The binder covered a patch of strands, loops and a short helix on the DUF2087 domain-containing protein from Cyanophyceae. There a tryptophan, an isoleucine, a proline and a leucine offered nonpolar surface, with acidic side chains close by.

Target sequence: MANSKLETWENKVLKSYLDGIKIIRIPASRKKRFVVLRWLVRKFEPDLIYKESQVNEIISVHHSDFATLRRELIGYQLMERENSMYWRLPASLWKSENEIMQHRI

Starting minibinder, 84 residues: QFDIERLNRRELRRAIRRALRFLRRNRRRMSPEIARALIRVARRALNQQGGSEAYYRDELRFLVRQLQRNLTEEQFEAFLREIA

The two are predicted to dock like this:
Amino acid sequence: MANSKLETWENKVLKSYLDGIKIIRIPASRKKRFVVLRWLVRKFEPDLIYKESQVNEIISVHHSDFATLRRELIGYQLMERENSMYWRLPASLWKSENEIMQHRI
Amino acid sequence: QFDIERLNRRELRRAIRRALRFLRRNRRRMSPEIARALIRVARRALNQQGGSEAYYRDELRFLVRQLQRNLTEEQFEAFLREIA
């Protein structure tokens, strides 16, 4: 019996909201938005500290509304900031999907 | 002798506490923006009382790498001795 890999729900979300490397729109659903944001945060190196302009430049490769996405990365606790400096939170600290659905961040 | 990958949860937290102490005493050896960022990371890690061993290891690894980038070799060796 051949078992083709069923596409995960997260992969289906990415196919719906990405075109190549571009985010075609920011999802309205918090659960779907978290999927896109986790994809986006992986564009940042885990061991670097970025200035805000560097964050904006990295995001702008993928979507023109970098200010919204930058704020969303902070709000979903995928990144942290201090003044104008930004860095990824470790994946071991990222909220689960259940936590995102149950708590406002 | 110092190997982040071999430390247990208690040892990782202790190293982060020592890193925070070092950062406060030596903040003038790096840019104010970097110092504030690293202090924030160390304080957040210590405030996570129920953090996993993996979480504390990730945060200590981040701190070590940033200090290696922002200190002279002599200062970094002093840092490693302090947190060992």

All structures and binding effects described here were computed, and none was measured.

The binder met this patch with helices 2 and 3. Its A37, R40, V41 and F62 gathered around target W87, while its I34, F62 and Q66 touched target I49. Binder Y55, D58 and E59 lay against target P90. Salt bridges joined binder R40 to target E80 and E82, binder R44 to target E80, and binder R65 to target D47. Each design below mutated the best binder so far, called the baseline, and was compared with it.

## Design 1: A37L+E59R

With A37L+E59R, predicted affinity fell sharply. In the baseline, binder A37 on helix 2 rested on target W87, and binder E59 on helix 3 lay against target P90. The variant could not be placed reliably, so its contacts were unknown. Leucine may have needed more room than alanine's methyl group, although the charge reversal could also have been responsible.

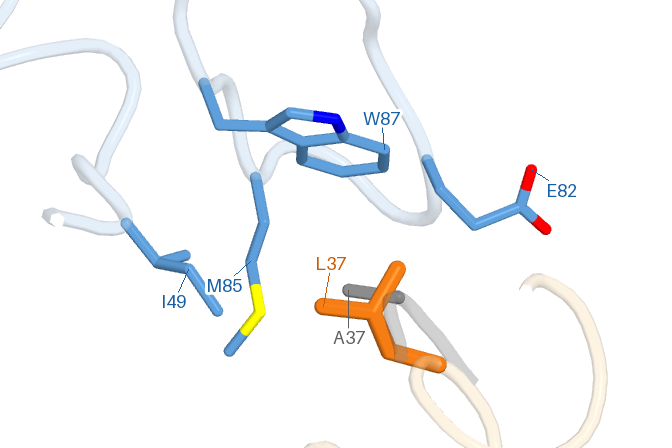
Binder mutation A37L, with the old side chain in gray, the new one in orange, and target I49, E82, M85 and W87 in blue. These views use one predicted model apiece and draw its polar contacts as dashes; the description keeps to bonds found in a majority of the models.

## Design 2: A37F+Q66R

A37F+Q66R was predicted to bind far worse. Binder Q66 on helix 3 had hydrogen-bonded to the backbone of target D47 and touched target I49. No trustworthy complex emerged, but a longer arginine might have fitted that spot poorly, and a phenyl ring at binder position 37 might have crowded target W87.

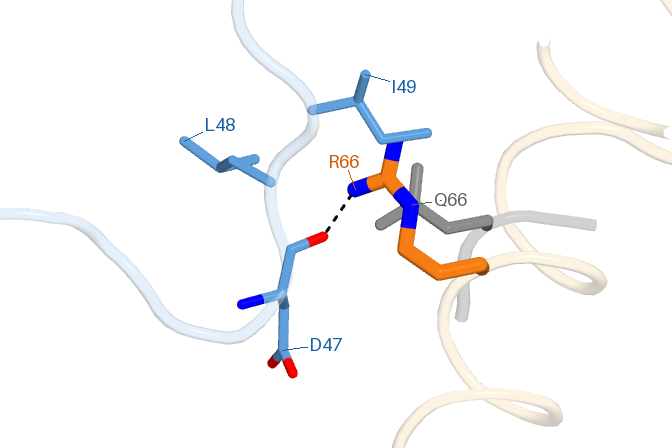
Binder Q66R beside target D47, L48 and I49.

## Design 3: S52G+D58E

The modelled interface improved with S52G+D58E, which became the baseline. Binder loop position 52 made no lasting target contact as either residue. On helix 3, E58 kept aspartate's charge and its contact with target P90, but hydrogen-bonded to the backbone of target A91 instead of to S92. Binder R44 also gained contact with target L89. Glutamate's extra reach may have suited the start of this target helix, though the more flexible loop could have contributed too.

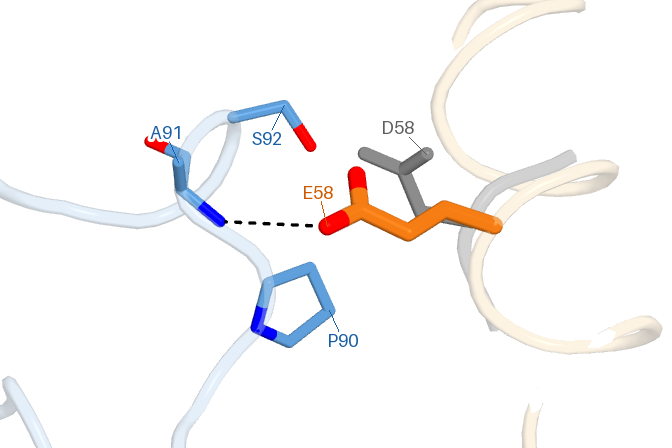
Binder D58E with target P90, A91 and S92.

## Design 4: E59Y+F62K

E59Y+F62K made the modelled interaction much weaker. Binder F62 on helix 3 had spanned target D47, I49 and W87, and binder E59 had touched target P90. The new arrangement was uncertain. Lysine plausibly brought a charge onto surface better covered by a nonpolar ring, but its effect could not be separated from that of the bulky tyrosine.

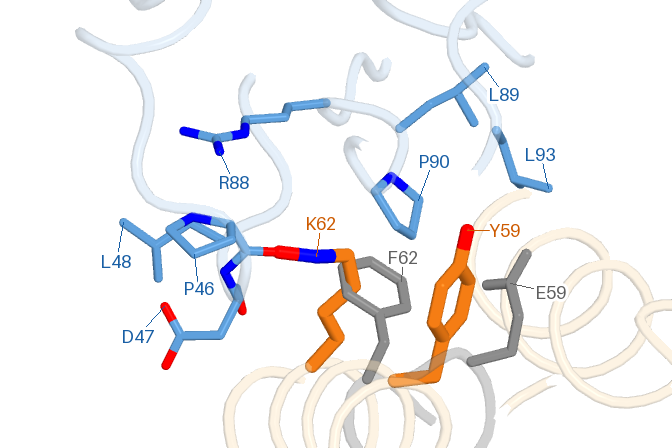
Binder E59Y+F62K among target residues including D47, P90 and L93.

## Design 5: Y55F+F62V

Predicted affinity dropped steeply for Y55F+F62V, and no dependable binding geometry was found. Binder Y55 on helix 3 had covered target P90 and L93, and phenylalanine removed only its hydroxyl group. Valine was the larger chemical change, probably too short to reach across target I49 and W87 as binder F62 had, although neither mutation was tested alone.

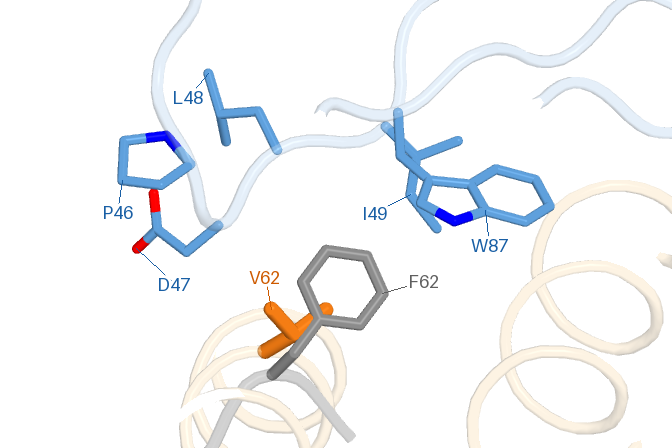
Binder F62V near target D47, I49 and W87.

## Design 6: V41R+E58K

V41R+E58K was expected to hurt binding greatly. Binder V41 on helix 2 had made a compact nonpolar contact with target W87, where a long, charged arginine might not fit. Lysine's side chain, for its part, could not accept a hydrogen bond from the backbone of target A91. Without a reliable structure, both explanations remained inferences.

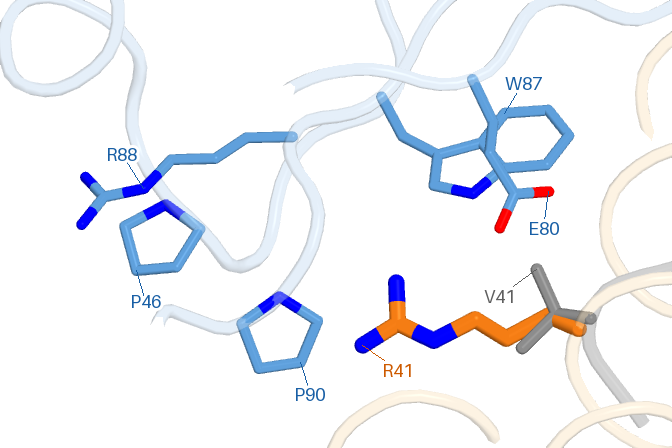
Binder V41R with target E80, W87 and P90.

## Design 7: A37R+F62I

The modelled interface deteriorated badly with A37R+F62I, leaving the binder's position unresolved. Like leucine and phenylalanine before it, arginine was much larger than the alanine beside target W87, which suggested limited space. However, isoleucine also removed the binder's aromatic contact with that same tryptophan.

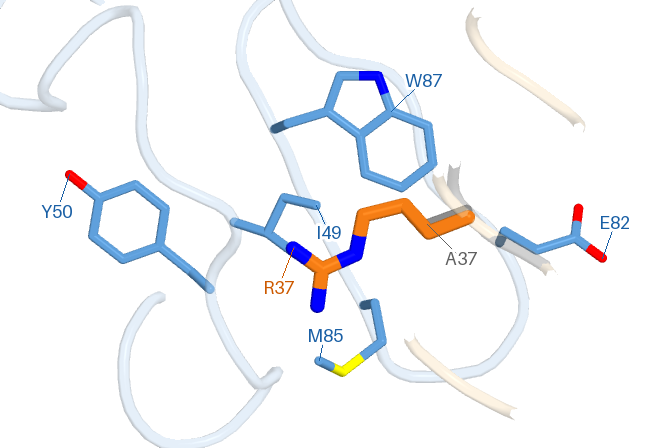
Binder A37R, overlaid on the baseline pose, near target I49, E82, M85 and W87.

## Design 8: E58Y+F62V

E58Y+F62V was predicted to bind much worse and gave no credible complex. Tyrosine replaced the binder carboxylate near target P90 and A91 with a large neutral ring. F62V had now fared poorly with different partners, which pointed toward lost coverage of target I49 and W87 without proving it.

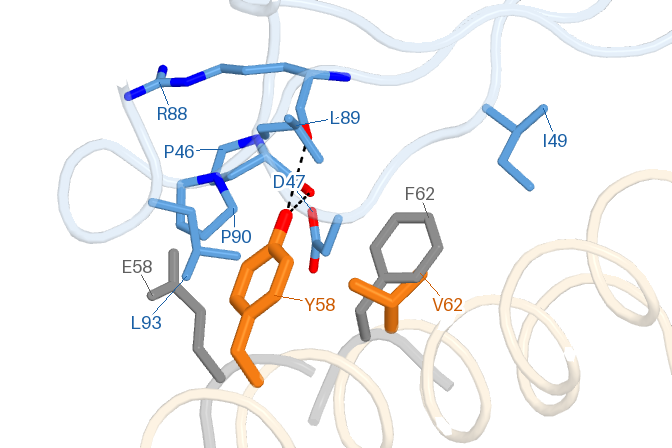
Binder E58Y+F62V with target residues including D47, I49, P90 and L93.

## Design 9: V41Y+R69V

With V41Y+R69V, the modelled interaction became far weaker. Binder R69 on helix 3 had touched target D47 and hydrogen-bonded to its backbone, a bond that valine's side chain could not make. Tyrosine, like arginine earlier, may have been too large for binder position 41 against target W87. The new contacts could not be determined.

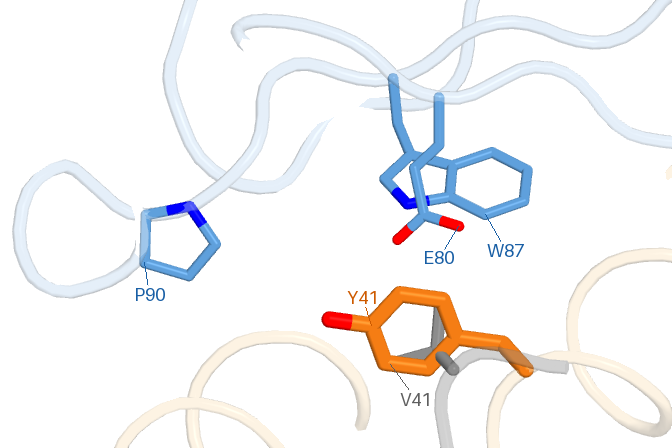
Binder V41Y beside target E80, W87 and P90.

## Design 10: R44L+E58Y

R44L+E58Y brought a large fall in predicted affinity. Binder R44 on helix 2 had formed a salt bridge with target E80 while lying against target L89 and L93. Leucine could offer nonpolar contact but no charge, and E58Y again removed the carboxylate near target A91. Either loss might explain why no convincing pose remained.

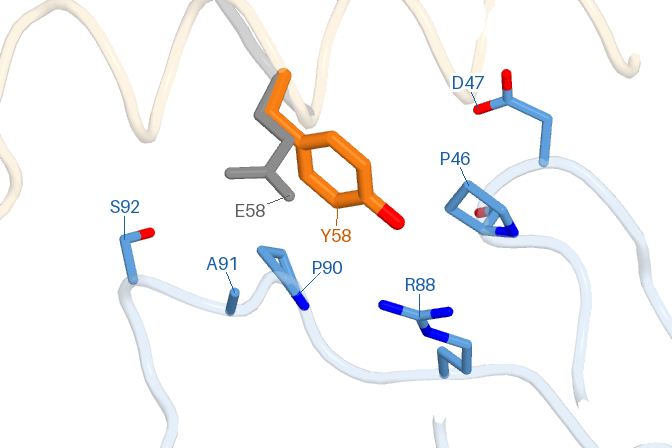
Binder E58Y, superimposed on the baseline pose, near target P90, A91 and S92.

## Design 11: I34E+R65Q

I34E+R65Q was expected to hurt severely, and the binder's placement became uncertain. Binder I34 on helix 2 had made a hydrophobic contact with target I49, and binder R65 on helix 3 had paired with target D47. Both mutations shifted the binder's charge in the negative direction, probably a poor match for this acidic patch.

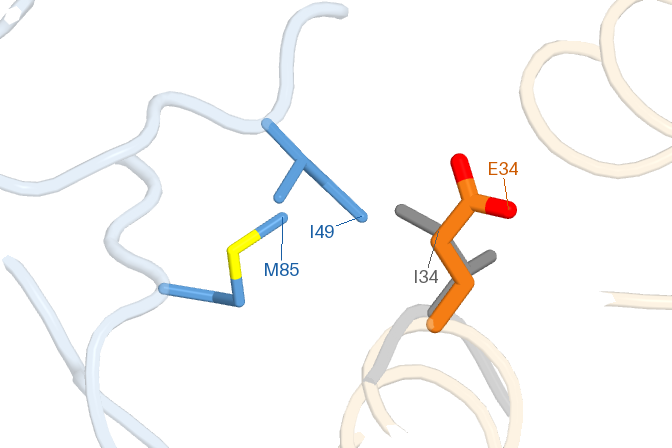
Binder I34E, laid over the baseline pose, with target I49 and M85.

## Design 12: E58Y+F62Q

For E58Y+F62Q, the modelled interface deteriorated greatly, with no reliable contacts to inspect. Polar glutamine was presumably a poor substitute for the binder's ring against target I49 and W87. Every design containing E58Y had fared badly, but each also altered another interface residue, so the tyrosine's own effect stayed unclear.

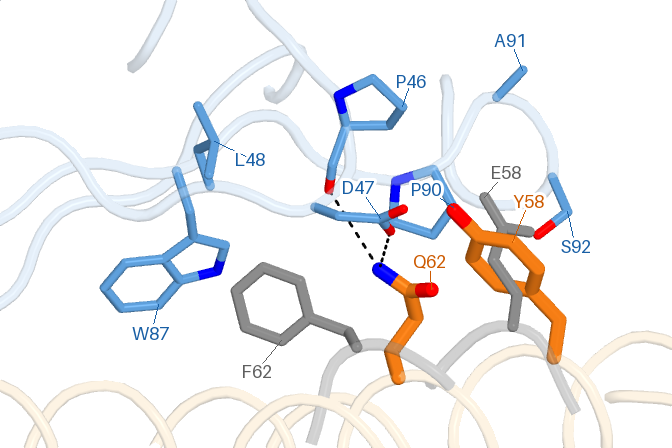
Binder E58Y+F62Q among target D47, W87, P90, A91 and S92.

## Design 13: Q48F+F62L

Q48F+F62L was predicted to bind worse, though less drastically than the earlier designs that replaced F62. Binder L62 still reached target D47, I49 and W87, while binder loop residue 48 only grazed target L93 before and after.

Nearby contacts shifted. Binder I34 moved from target I49 to M85, and binder L38 and Q66 picked up target I49 and L48, respectively. Binder R40 lost its packing against target E80, as did binder R44 against target L89. Leucine seemed able to fill the ring's place, perhaps at the cost of a poorer overall fit. Design 3 remained the baseline.

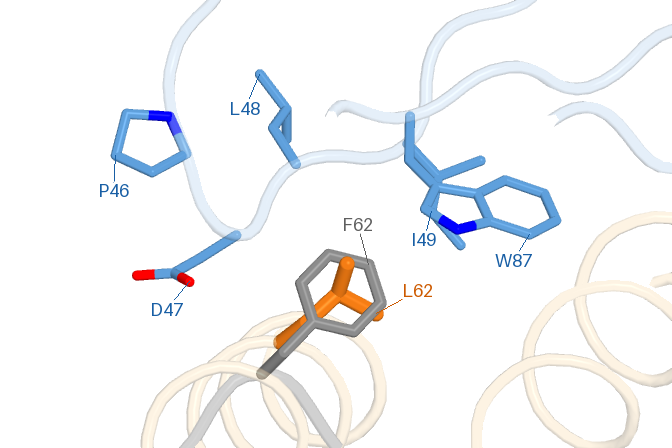
Binder F62L with target D47, I49 and W87.

## Design 14: G51M+Q66N

Predicted affinity rose with G51M+Q66N, and both mutations were carried forward. Binder M51 reached from its loop to target S92, where glycine had made no lasting contact. The shorter amide of binder N66 preserved both the backbone hydrogen bond to target D47 and the contact with target I49.

Binder L38, Y55 and R69 gained contacts with target I49, S92 and L48, respectively, while binder E58 lost its bond to target A91. The added packing may have outweighed that loss, but neither mutation could be credited alone.

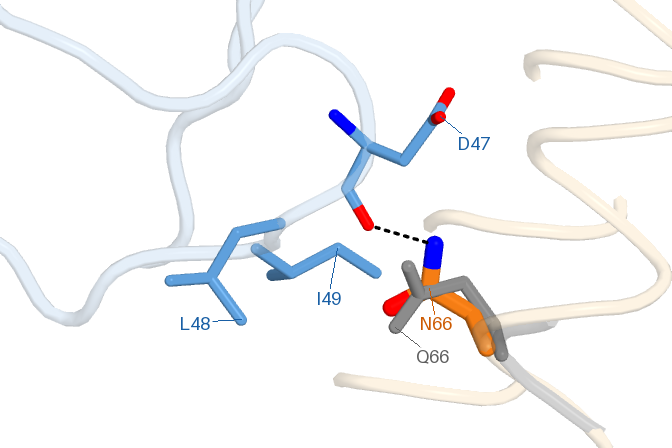
Binder Q66N next to target D47, L48 and I49.

## Design 15: I34W+R44W

I34W+R44W left the modelled interaction far weaker, and design 14 stayed the baseline. Tryptophan added considerable bulk where binder I34 had met target I49, and at binder position 44 it could not replace the salt bridge to target E80. Crowding and lost charge pairing were both plausible causes, but the complex was too uncertain to tell them apart.

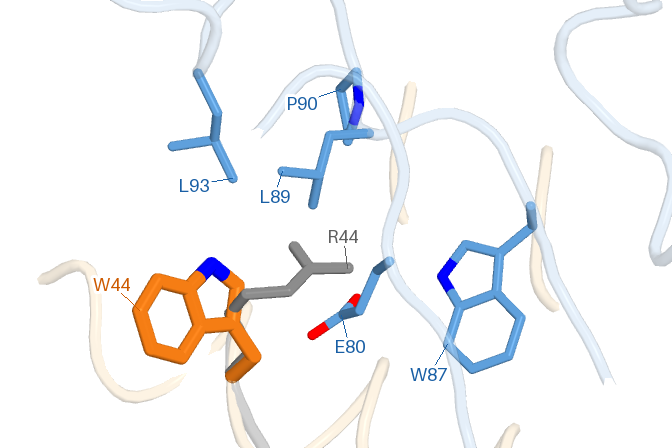
Binder R44W, placed on the baseline pose, among target E80, W87, L89, P90 and L93.

## Design 16: R36P+N47R

R36P+N47R was predicted to bind better and became the baseline. On helix 2, binder R36 had only brushed target E82 and N83, whereas P36 rested against target E82. Binder position 47, on the same helix, had no persistent target contact before or after. Binder Y55 lost its packing against target S92, binder E58 a hydrogen bond to that serine, and binder R69 its contact with target L48.

These contacts did not readily explain the gain. Proline usually disturbs a helix, so it may have adjusted the local shape favorably here, but its effect was not separated from that of N47R.

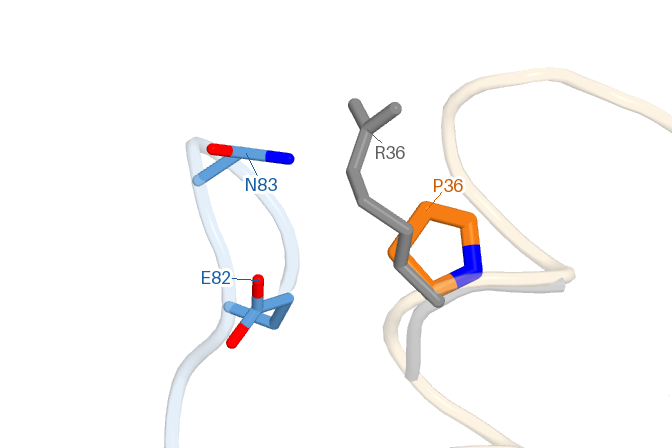
Binder R36P beside target E82 and N83.

## The best design and what the predictions favored

Design 16 was the best overall. It carried R36P+N47R+G51M+S52G+D58E+Q66N, had a confidently modelled interface, and was predicted to bind far better than the starting minibinder.

Final sequence: QFDIERLNRRELRRAIRRALRFLRRNRRRMSPEIAPALIRVARRALRQQGMGEAYYREELRFLVRNLQRNLTEEQFEAFLREIA

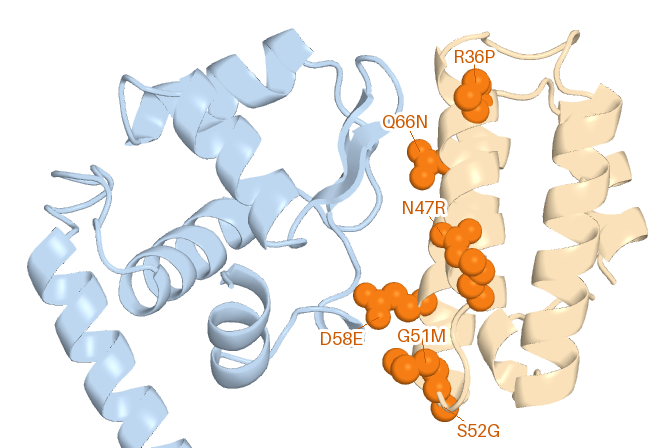
The final complex, with the target in pale blue, the binder in pale orange, and side chains that differ from the start as orange spheres.

Because mutations always came in pairs, the preferences at single positions were inferences. The predictions favored a nonpolar center over target W87 and I49: a small alanine at binder position 37, a compact valine at 41, isoleucine at 34 and phenylalanine at 62. Around it, they favored binder arginines at 40 and 44 facing the target's E80 and E82 strand, and at 65 and 69 facing target D47. An amide at binder position 66 suited the backbone of target D47, while binder Y55, E58 and E59 covered target P90.

Predicted gains came from designs with conservative changes at binder positions 58 and 66 or mutations at the fringe of the interface. The predictions argued against bulky side chains at binder positions 37 and 41, smaller or polar ones at 62, charge or extra bulk at 34, and giving up the acids at 58 and 59 or the arginines that faced the target's acidic residues.